# Mutating a minibinder against a YwpF-like protein

The starting design is a helical minibinder of 77 residues that lays its first and fourth helices across the β-strands of a YwpF-like protein from Bacillaceae.

Target sequence: MKTFKLAALSILHDEVHREDISLIDGLIINKEDNRNRWLIEMYLDKKYEELFSRLQQANEEFRLQVTISHKSNDPANMLATVRSITRMSEHMSVLMDGLLVRNKTDLAEIVLANLVEQGLQGEALLKEFKHQLHERRGIKETVKGV

Starting binder sequence: MTVEERLNMLREFLEASNVSEEEKAELLKLIDQVEFDYKNGKPVDPYIEEILAMVSKYEHLALIVIRIQQAIHEAQQ

From the first helix, the binder's Met9, Glu12 and Phe13 rest on a target patch that includes Tyr43 and Met88. From the fourth, its His60 hydrogen-bonds to the target's Ser84 and Ser93, while Leu63, Ile64, Ile66 and Arg67 cover the target surface around Leu27 and Glu41.

All structures and changes in binding described here are computed by a model that evaluates predicted interfaces, and none is measured. Every mutation is in the binder. Each mutant is compared with the parent sequence, the best design up to that point, which is initially the starting design.

## Methionine in place of Glu12

Glu12, in the first helix, lies against the target's Met88 and hydrogen-bonds to Ser89, including its backbone. With methionine here, the mutant comes out far behind in the prediction. The model cannot place it confidently on the target. Methionine cannot reproduce the carboxylate's hydrogen bonds, which may help position this helix.

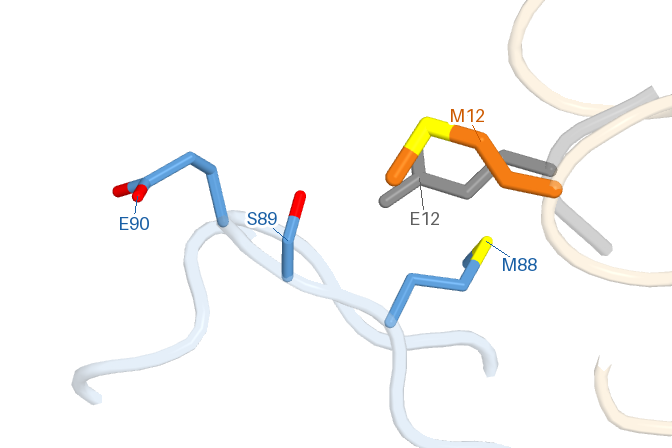
Methionine in place of Glu12, laid onto the parent's pose near Met88, Ser89 and Glu90, with the old side chain gray, the new one orange and target residues blue. In every panel, a dashed line is a polar contact in that particular model; only those that persist from model to model count as bonds in the text.

## Asparagine in place of Met9, glutamate in place of Arg67

Met9 packs against the target's Tyr43. Arg67 stretches over the target's Asp25, Gly26, Leu27, Glu41 and Tyr43, forming salt bridges with the acidic residues. The prediction puts this mutant behind, with no reliable pose. Both a lost nonpolar contact and a negative charge facing target carboxylates could contribute.

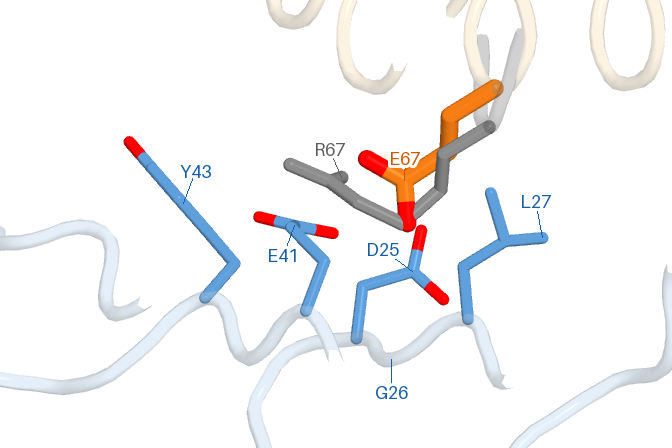
Glutamate in place of Arg67, with the target's Asp25, Leu27, Glu41 and Tyr43.

## Asparagine in place of Phe13, glutamine in place of Arg67

The ring of Phe13 sits on the target's Thr86, Met88 and Ser93, while Arg67 pairs with Asp25 and Glu41. Together these mutations come out far behind in the prediction. The binder's placement becomes uncertain. It has given up both a broad packing surface and a positive charge, and their effects cannot be separated here.

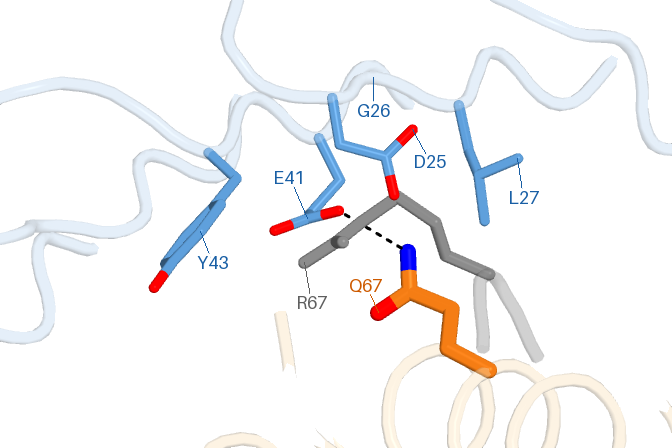
Glutamine in place of Arg67, with the target's Asp25, Leu27, Glu41 and Tyr43.

## Isoleucine in place of Met9, leucine in place of Gln70

Met9 contacts the target's Tyr43, whereas Gln70, on the fourth helix, only grazes Thr3, Phe4 and Leu27. This mutant comes out far ahead in the prediction and becomes the parent sequence.

Ile9 still packs against Tyr43, and Leu70 brushes the same target residues as glutamine did, along with Lys5. Such similar contacts do not explain the gain. Isoleucine is less flexible than methionine, and leucine is easier to shield from water than glutamine, so either or both may help.

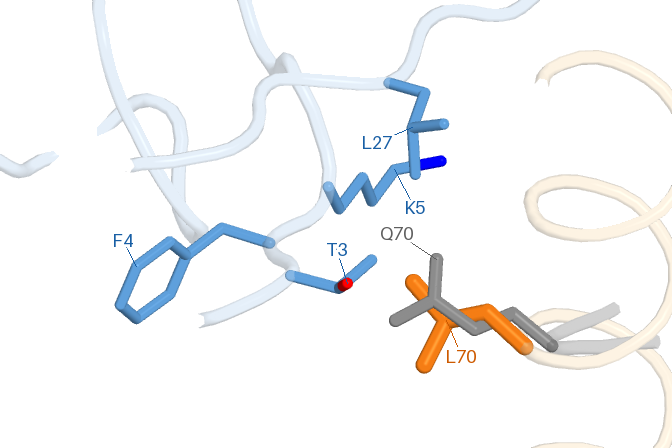
Leucine in place of Gln70, with the target's Thr3, Phe4, Lys5 and Leu27.

## Isoleucine in place of Phe13

In the new parent, Phe13 spans the target's Tyr43, Thr86, Met88 and Ser93. Isoleucine leaves the design far behind in the prediction. Of those partners it keeps only Met88. Being hydrophobic is apparently not enough, since a short, branched side chain cannot cover the area that the ring does.

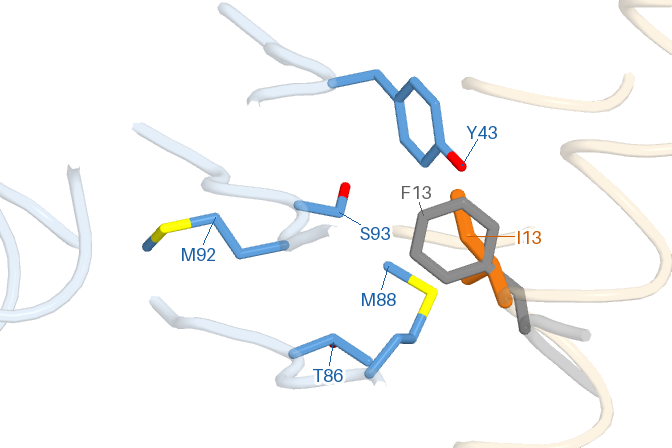
Isoleucine in place of Phe13, with the target's Tyr43, Thr86, Met88 and Ser93.

## Aspartate in place of Leu70

Leu70 lightly touches the target's Thr3, Phe4, Lys5 and Leu27. In the prediction, the aspartate mutant falls far behind. Asp70 does hydrogen-bond to Thr3, but this probably fails to repay the cost of putting a charge near nonpolar surface. Aspartate also favors a helix less than leucine does.

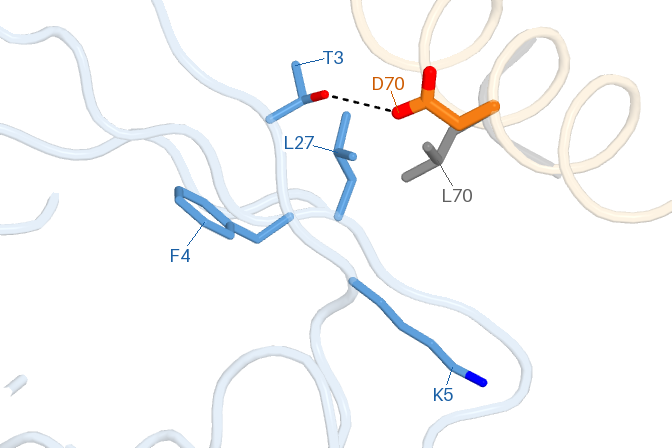
Aspartate in place of Leu70, with the target's Thr3, Phe4, Lys5 and Leu27.

## Tyrosine in place of Glu59, serine in place of Leu63

On the fourth helix, Glu59 forms a salt bridge with the target's Arg83, and Leu63 nestles among its Leu27, Leu39 and Leu95. The pair comes out far behind in the prediction, and no dependable pose emerges. Tyrosine gives up the charge pairing and serine probably leaves a hydrophobic site unfilled. Either could be responsible.

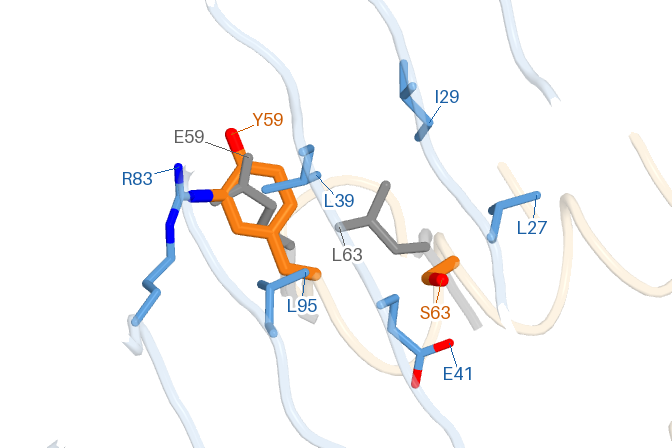
Tyrosine in place of Glu59 and serine in place of Leu63, with the target's Arg83, Leu27, Leu39 and Leu95.

## Tryptophan in place of Leu63

This mutation enlarges the side chain facing the target's Leu27, Leu39 and Leu95. The prediction places the mutant far behind, without settling on how it docks. The rigid indole is probably too bulky for the space, which suggests that this site selects for size as well as nonpolar character.

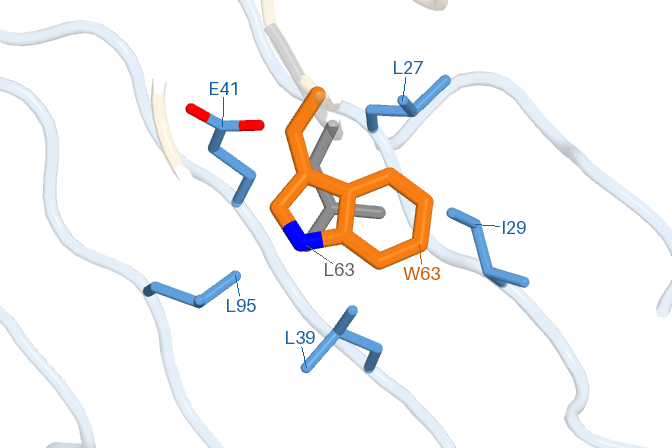
Tryptophan in place of Leu63, with the target's Leu27, Ile29, Leu39 and Leu95.

## Isoleucine in place of Glu59, methionine in place of Leu70

Glu59 pairs with the target's Arg83, and Leu70 skims the region around Thr3 and Leu27. This combination ends up far behind in the prediction, with an uncertain pose. Losing the salt bridge is a plausible cause, but the more flexible side chain at position 70 may share the blame.

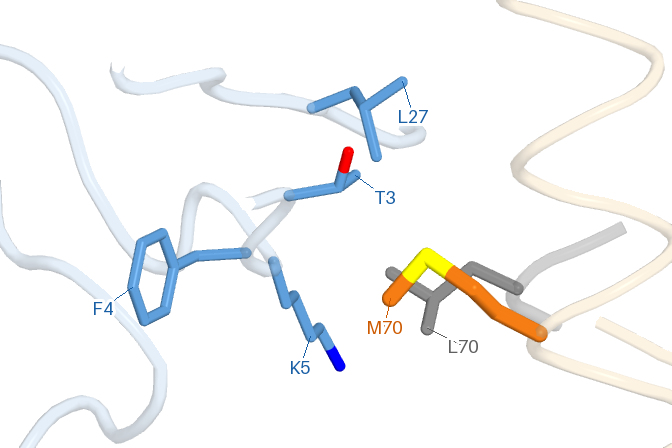
Methionine in place of Leu70, with the target's Thr3, Phe4, Lys5 and Leu27.

## Glutamate in place of Arg67

Here the arginine that bridges the target's Asp25 and Glu41 is changed alone. The mutant comes out far behind in the prediction and has no trustworthy pose. Reversing this charge is thus damaging by itself, presumably because attraction to the acidic patch turns into repulsion.

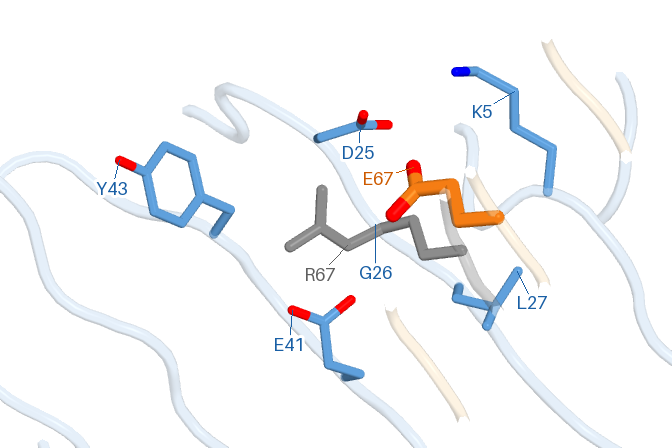
Glutamate in place of Arg67, with the target's Lys5, Asp25, Leu27, Glu41 and Tyr43.

## Phenylalanine in place of Arg67

Besides its salt bridges, Arg67 packs along the target's Gly26, Leu27 and Tyr43. Phenylalanine puts the design far behind in the prediction, and the model finds no convincing placement. A ring offers packing surface but no charge to pair with Asp25 and Glu41, so bulk alone seems unable to stand in for arginine.

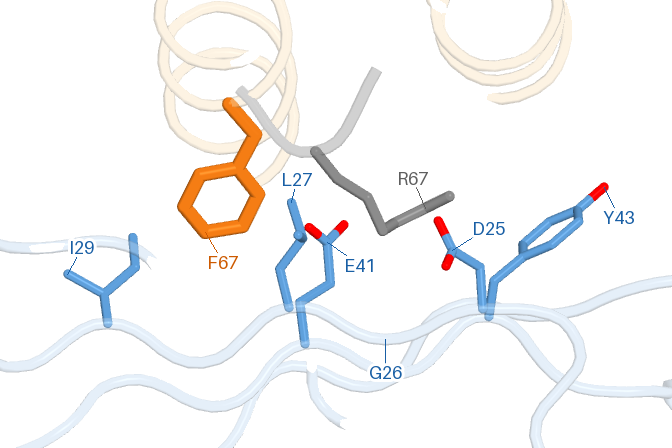
Phenylalanine in place of Arg67, with the target's Asp25, Leu27, Glu41 and Tyr43.

## Isoleucine in place of Leu70

Leu70 makes only glancing contact with the target's Thr3, Phe4, Lys5 and Leu27. Its isomer comes out about level in the prediction, and the parent sequence keeps leucine. Ile70 packs against Thr3. This peripheral site appears to tolerate a change of branching when size and hydrophobicity are preserved.

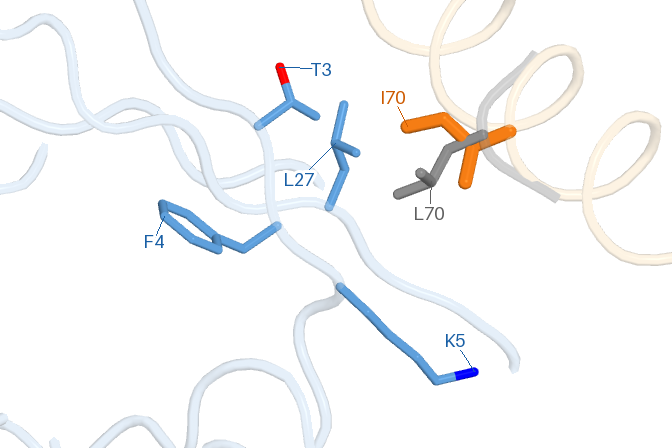
Isoleucine in place of Leu70, with the target's Thr3, Phe4, Lys5 and Leu27.

## Glutamate in place of Arg67, glutamine in place of Leu70

Arg67 holds the target's Asp25 and Glu41, while Leu70, a helical turn away, brushes Thr3 and its neighbors. Once more the prediction leaves the mutant far behind, its pose unresolved. Since Glu67 alone has a large effect, little can be concluded about restoring glutamine.

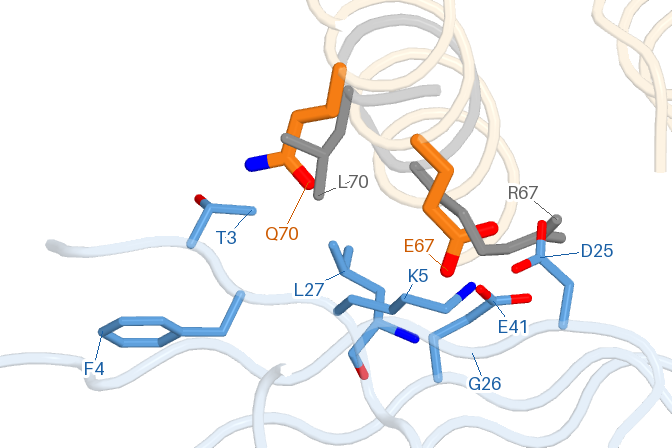
Glutamate in place of Arg67 and glutamine in place of Leu70, laid onto the parent's pose near the target's Thr3, Asp25, Leu27 and Glu41.

## Tyrosine in place of Leu70

Leu70 sits just within reach of the target's Thr3, Phe4, Lys5 and Leu27. With tyrosine, the mutant comes out ahead in the prediction and becomes the parent sequence, carrying Ile9 and Tyr70.

The ring packs against the target's Lys5, although the binder's Leu63 loses contact with Leu27. A larger side chain probably closes a gap that leucine barely spans, and tyrosine's hydroxyl suits a partly exposed edge.

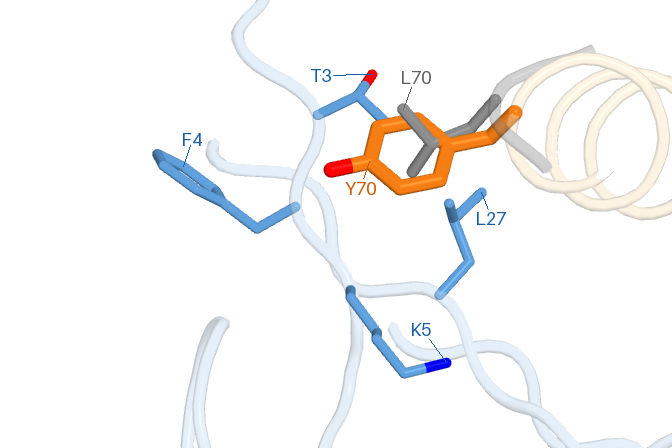
Tyrosine in place of Leu70, with the target's Thr3, Phe4, Lys5 and Leu27.

## Methionine in place of Phe13, glutamine in place of Glu59

Phe13 now covers the target's Tyr43, Thr86, Met88, Met92 and Ser93, and Glu59 still pairs with Arg83. These mutations come out far behind in the prediction.

Met13 misses Tyr43 and Met92, while Gln59 reduces the salt bridge to a hydrogen bond. The binder's Arg67 also leaves Tyr43. Its Met1 picks up that target residue and its Glu12 gains hydrogen bonds to Ser89, apparently without compensating. Either mutation could account for the decline.

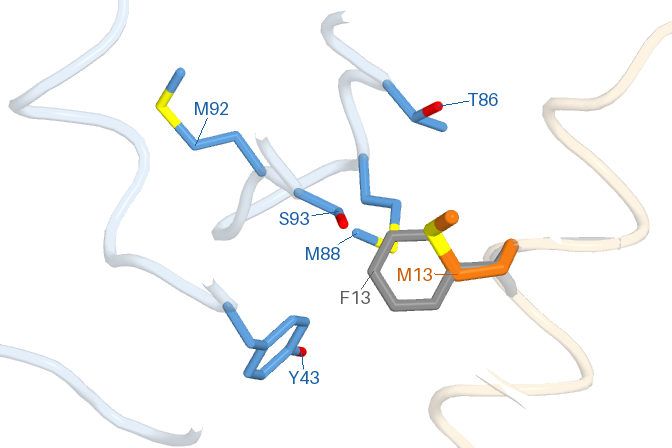
Methionine in place of Phe13, with the target's Tyr43, Thr86, Met88, Met92 and Ser93.

## Proline in place of Met1

Met1, in the loop that begins the binder, scarcely reaches the target's Ile24. The proline mutant comes out behind in the prediction. Pro1 touches Ile24 just as lightly, so the local contact offers no explanation. Elsewhere, the binder's His60 gains a hydrogen bond to the target's Thr86, but Leu63 parts from Glu41 and Arg67 from Tyr43, perhaps reflecting a small shift in seating.

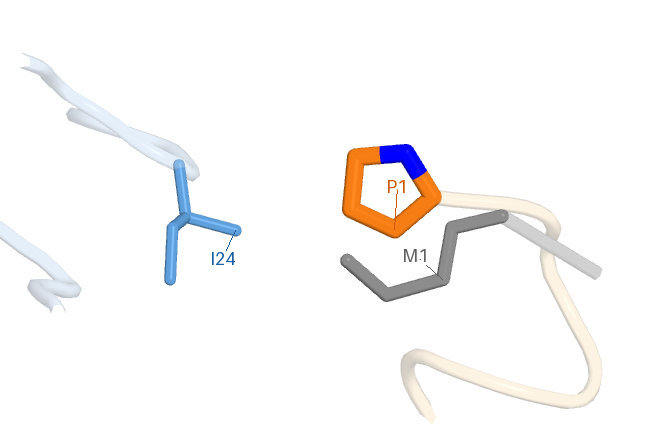
Proline in place of Met1, with the target's Ile24.

## Histidine in place of Arg6

Arg6, in the first helix, forms a salt bridge with the target's Asp25. The prediction puts the histidine mutant ahead, and it becomes the parent sequence.

His6 makes no lasting contact with the target, while the binder's Ile64 gains packing against Ser93. The reason for the improvement is unclear. Because Arg67 also pairs with Asp25, the bridge from Arg6 may be redundant, and removing it may let the helices settle more closely.

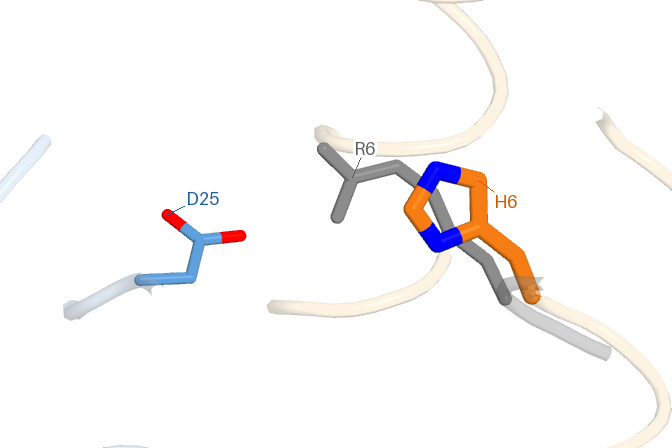
Histidine in place of Arg6, with the target's Asp25.

## Lysine in place of Ile64

Ile64, on the fourth helix, packs against the target's Glu41 and Ser93. Lysine sends the design far behind in the prediction.

Lys64 forms a salt bridge with Glu41. The binder's Glu12 also gains hydrogen bonds to the target's Tyr43 and His91, and Glu59 packs against Arg83. However, Phe13 loses the target's Thr86, His60 loses Val94 and Ile66 loses Leu27. A long, charged side chain here probably disturbs more packing than its salt bridge is worth.

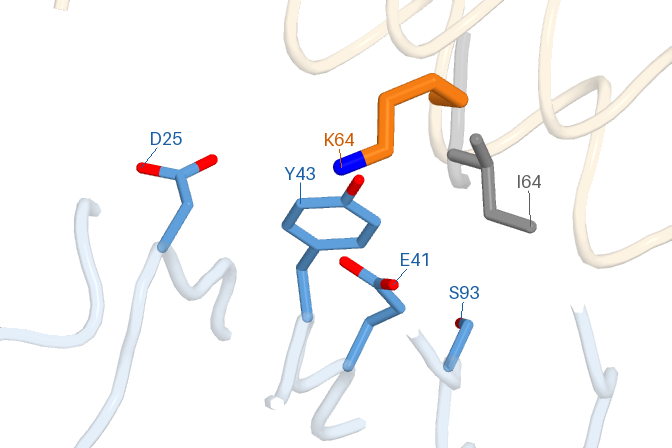
Lysine in place of Ile64, with the target's Asp25, Glu41, Tyr43 and Ser93.

## What this target asks of a binder

The best design has histidine in place of Arg6, isoleucine in place of Met9 and tyrosine in place of Gln70. It comes out far ahead of the starting design in the prediction, and its interface is modelled with confidence.

Final binder sequence: MTVEEHLNILREFLEASNVSEEEKAELLKLIDQVEFDYKNGKPVDPYIEEILAMVSKYEHLALIVIRIQYAIHEAQQ

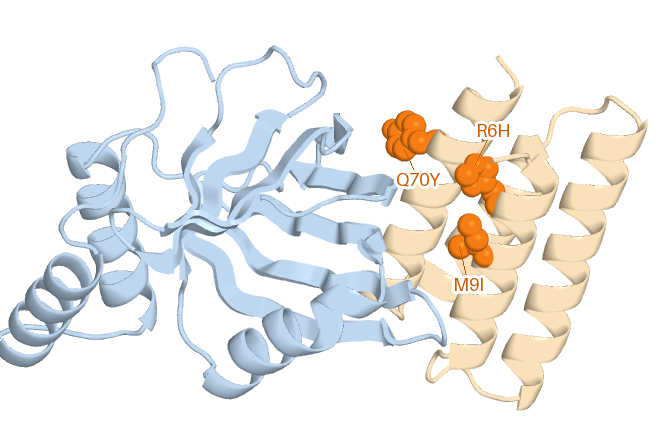
The final complex, with the target pale blue, the binder pale orange and the side chains that differ from the start shown as orange spheres.

On the binder's fourth helix, the predictions favor arginine at position 67, facing the target's Asp25 and Glu41. They favor medium-sized aliphatic residues beside it, with Leu63 against the target's Ile29, Leu39 and Leu95, and Ile64 against Glu41 and Ser93. Tyrosine does best of the residues tried at position 70, and in the final model it rests on the target's Thr3 and Leu27. An acidic residue at 59 appears useful opposite the target's Arg83, although it is never changed alone. The binder's His60, bonded to Ser84 and Ser93, and Ile66, lying on Leu27, belong to the interface but remain untested.

On the first helix, the predictions favor a broad ring at position 13, over the target's Tyr43, Thr86, Met88 and Ser93, and glutamate over methionine at 12, beside Met88. Nonpolar Ile9 suits the target's Tyr43, though its own contribution is not isolated. Position 6 needs no salt bridge.

The predictions argue against an acidic or aromatic residue at 67, tryptophan at 63, a smaller branched side chain at 13 and proline at 1. They also disfavor trading nonpolar contact for a charged group, as with Lys64 or Asp70, even when that group finds a partner on the target.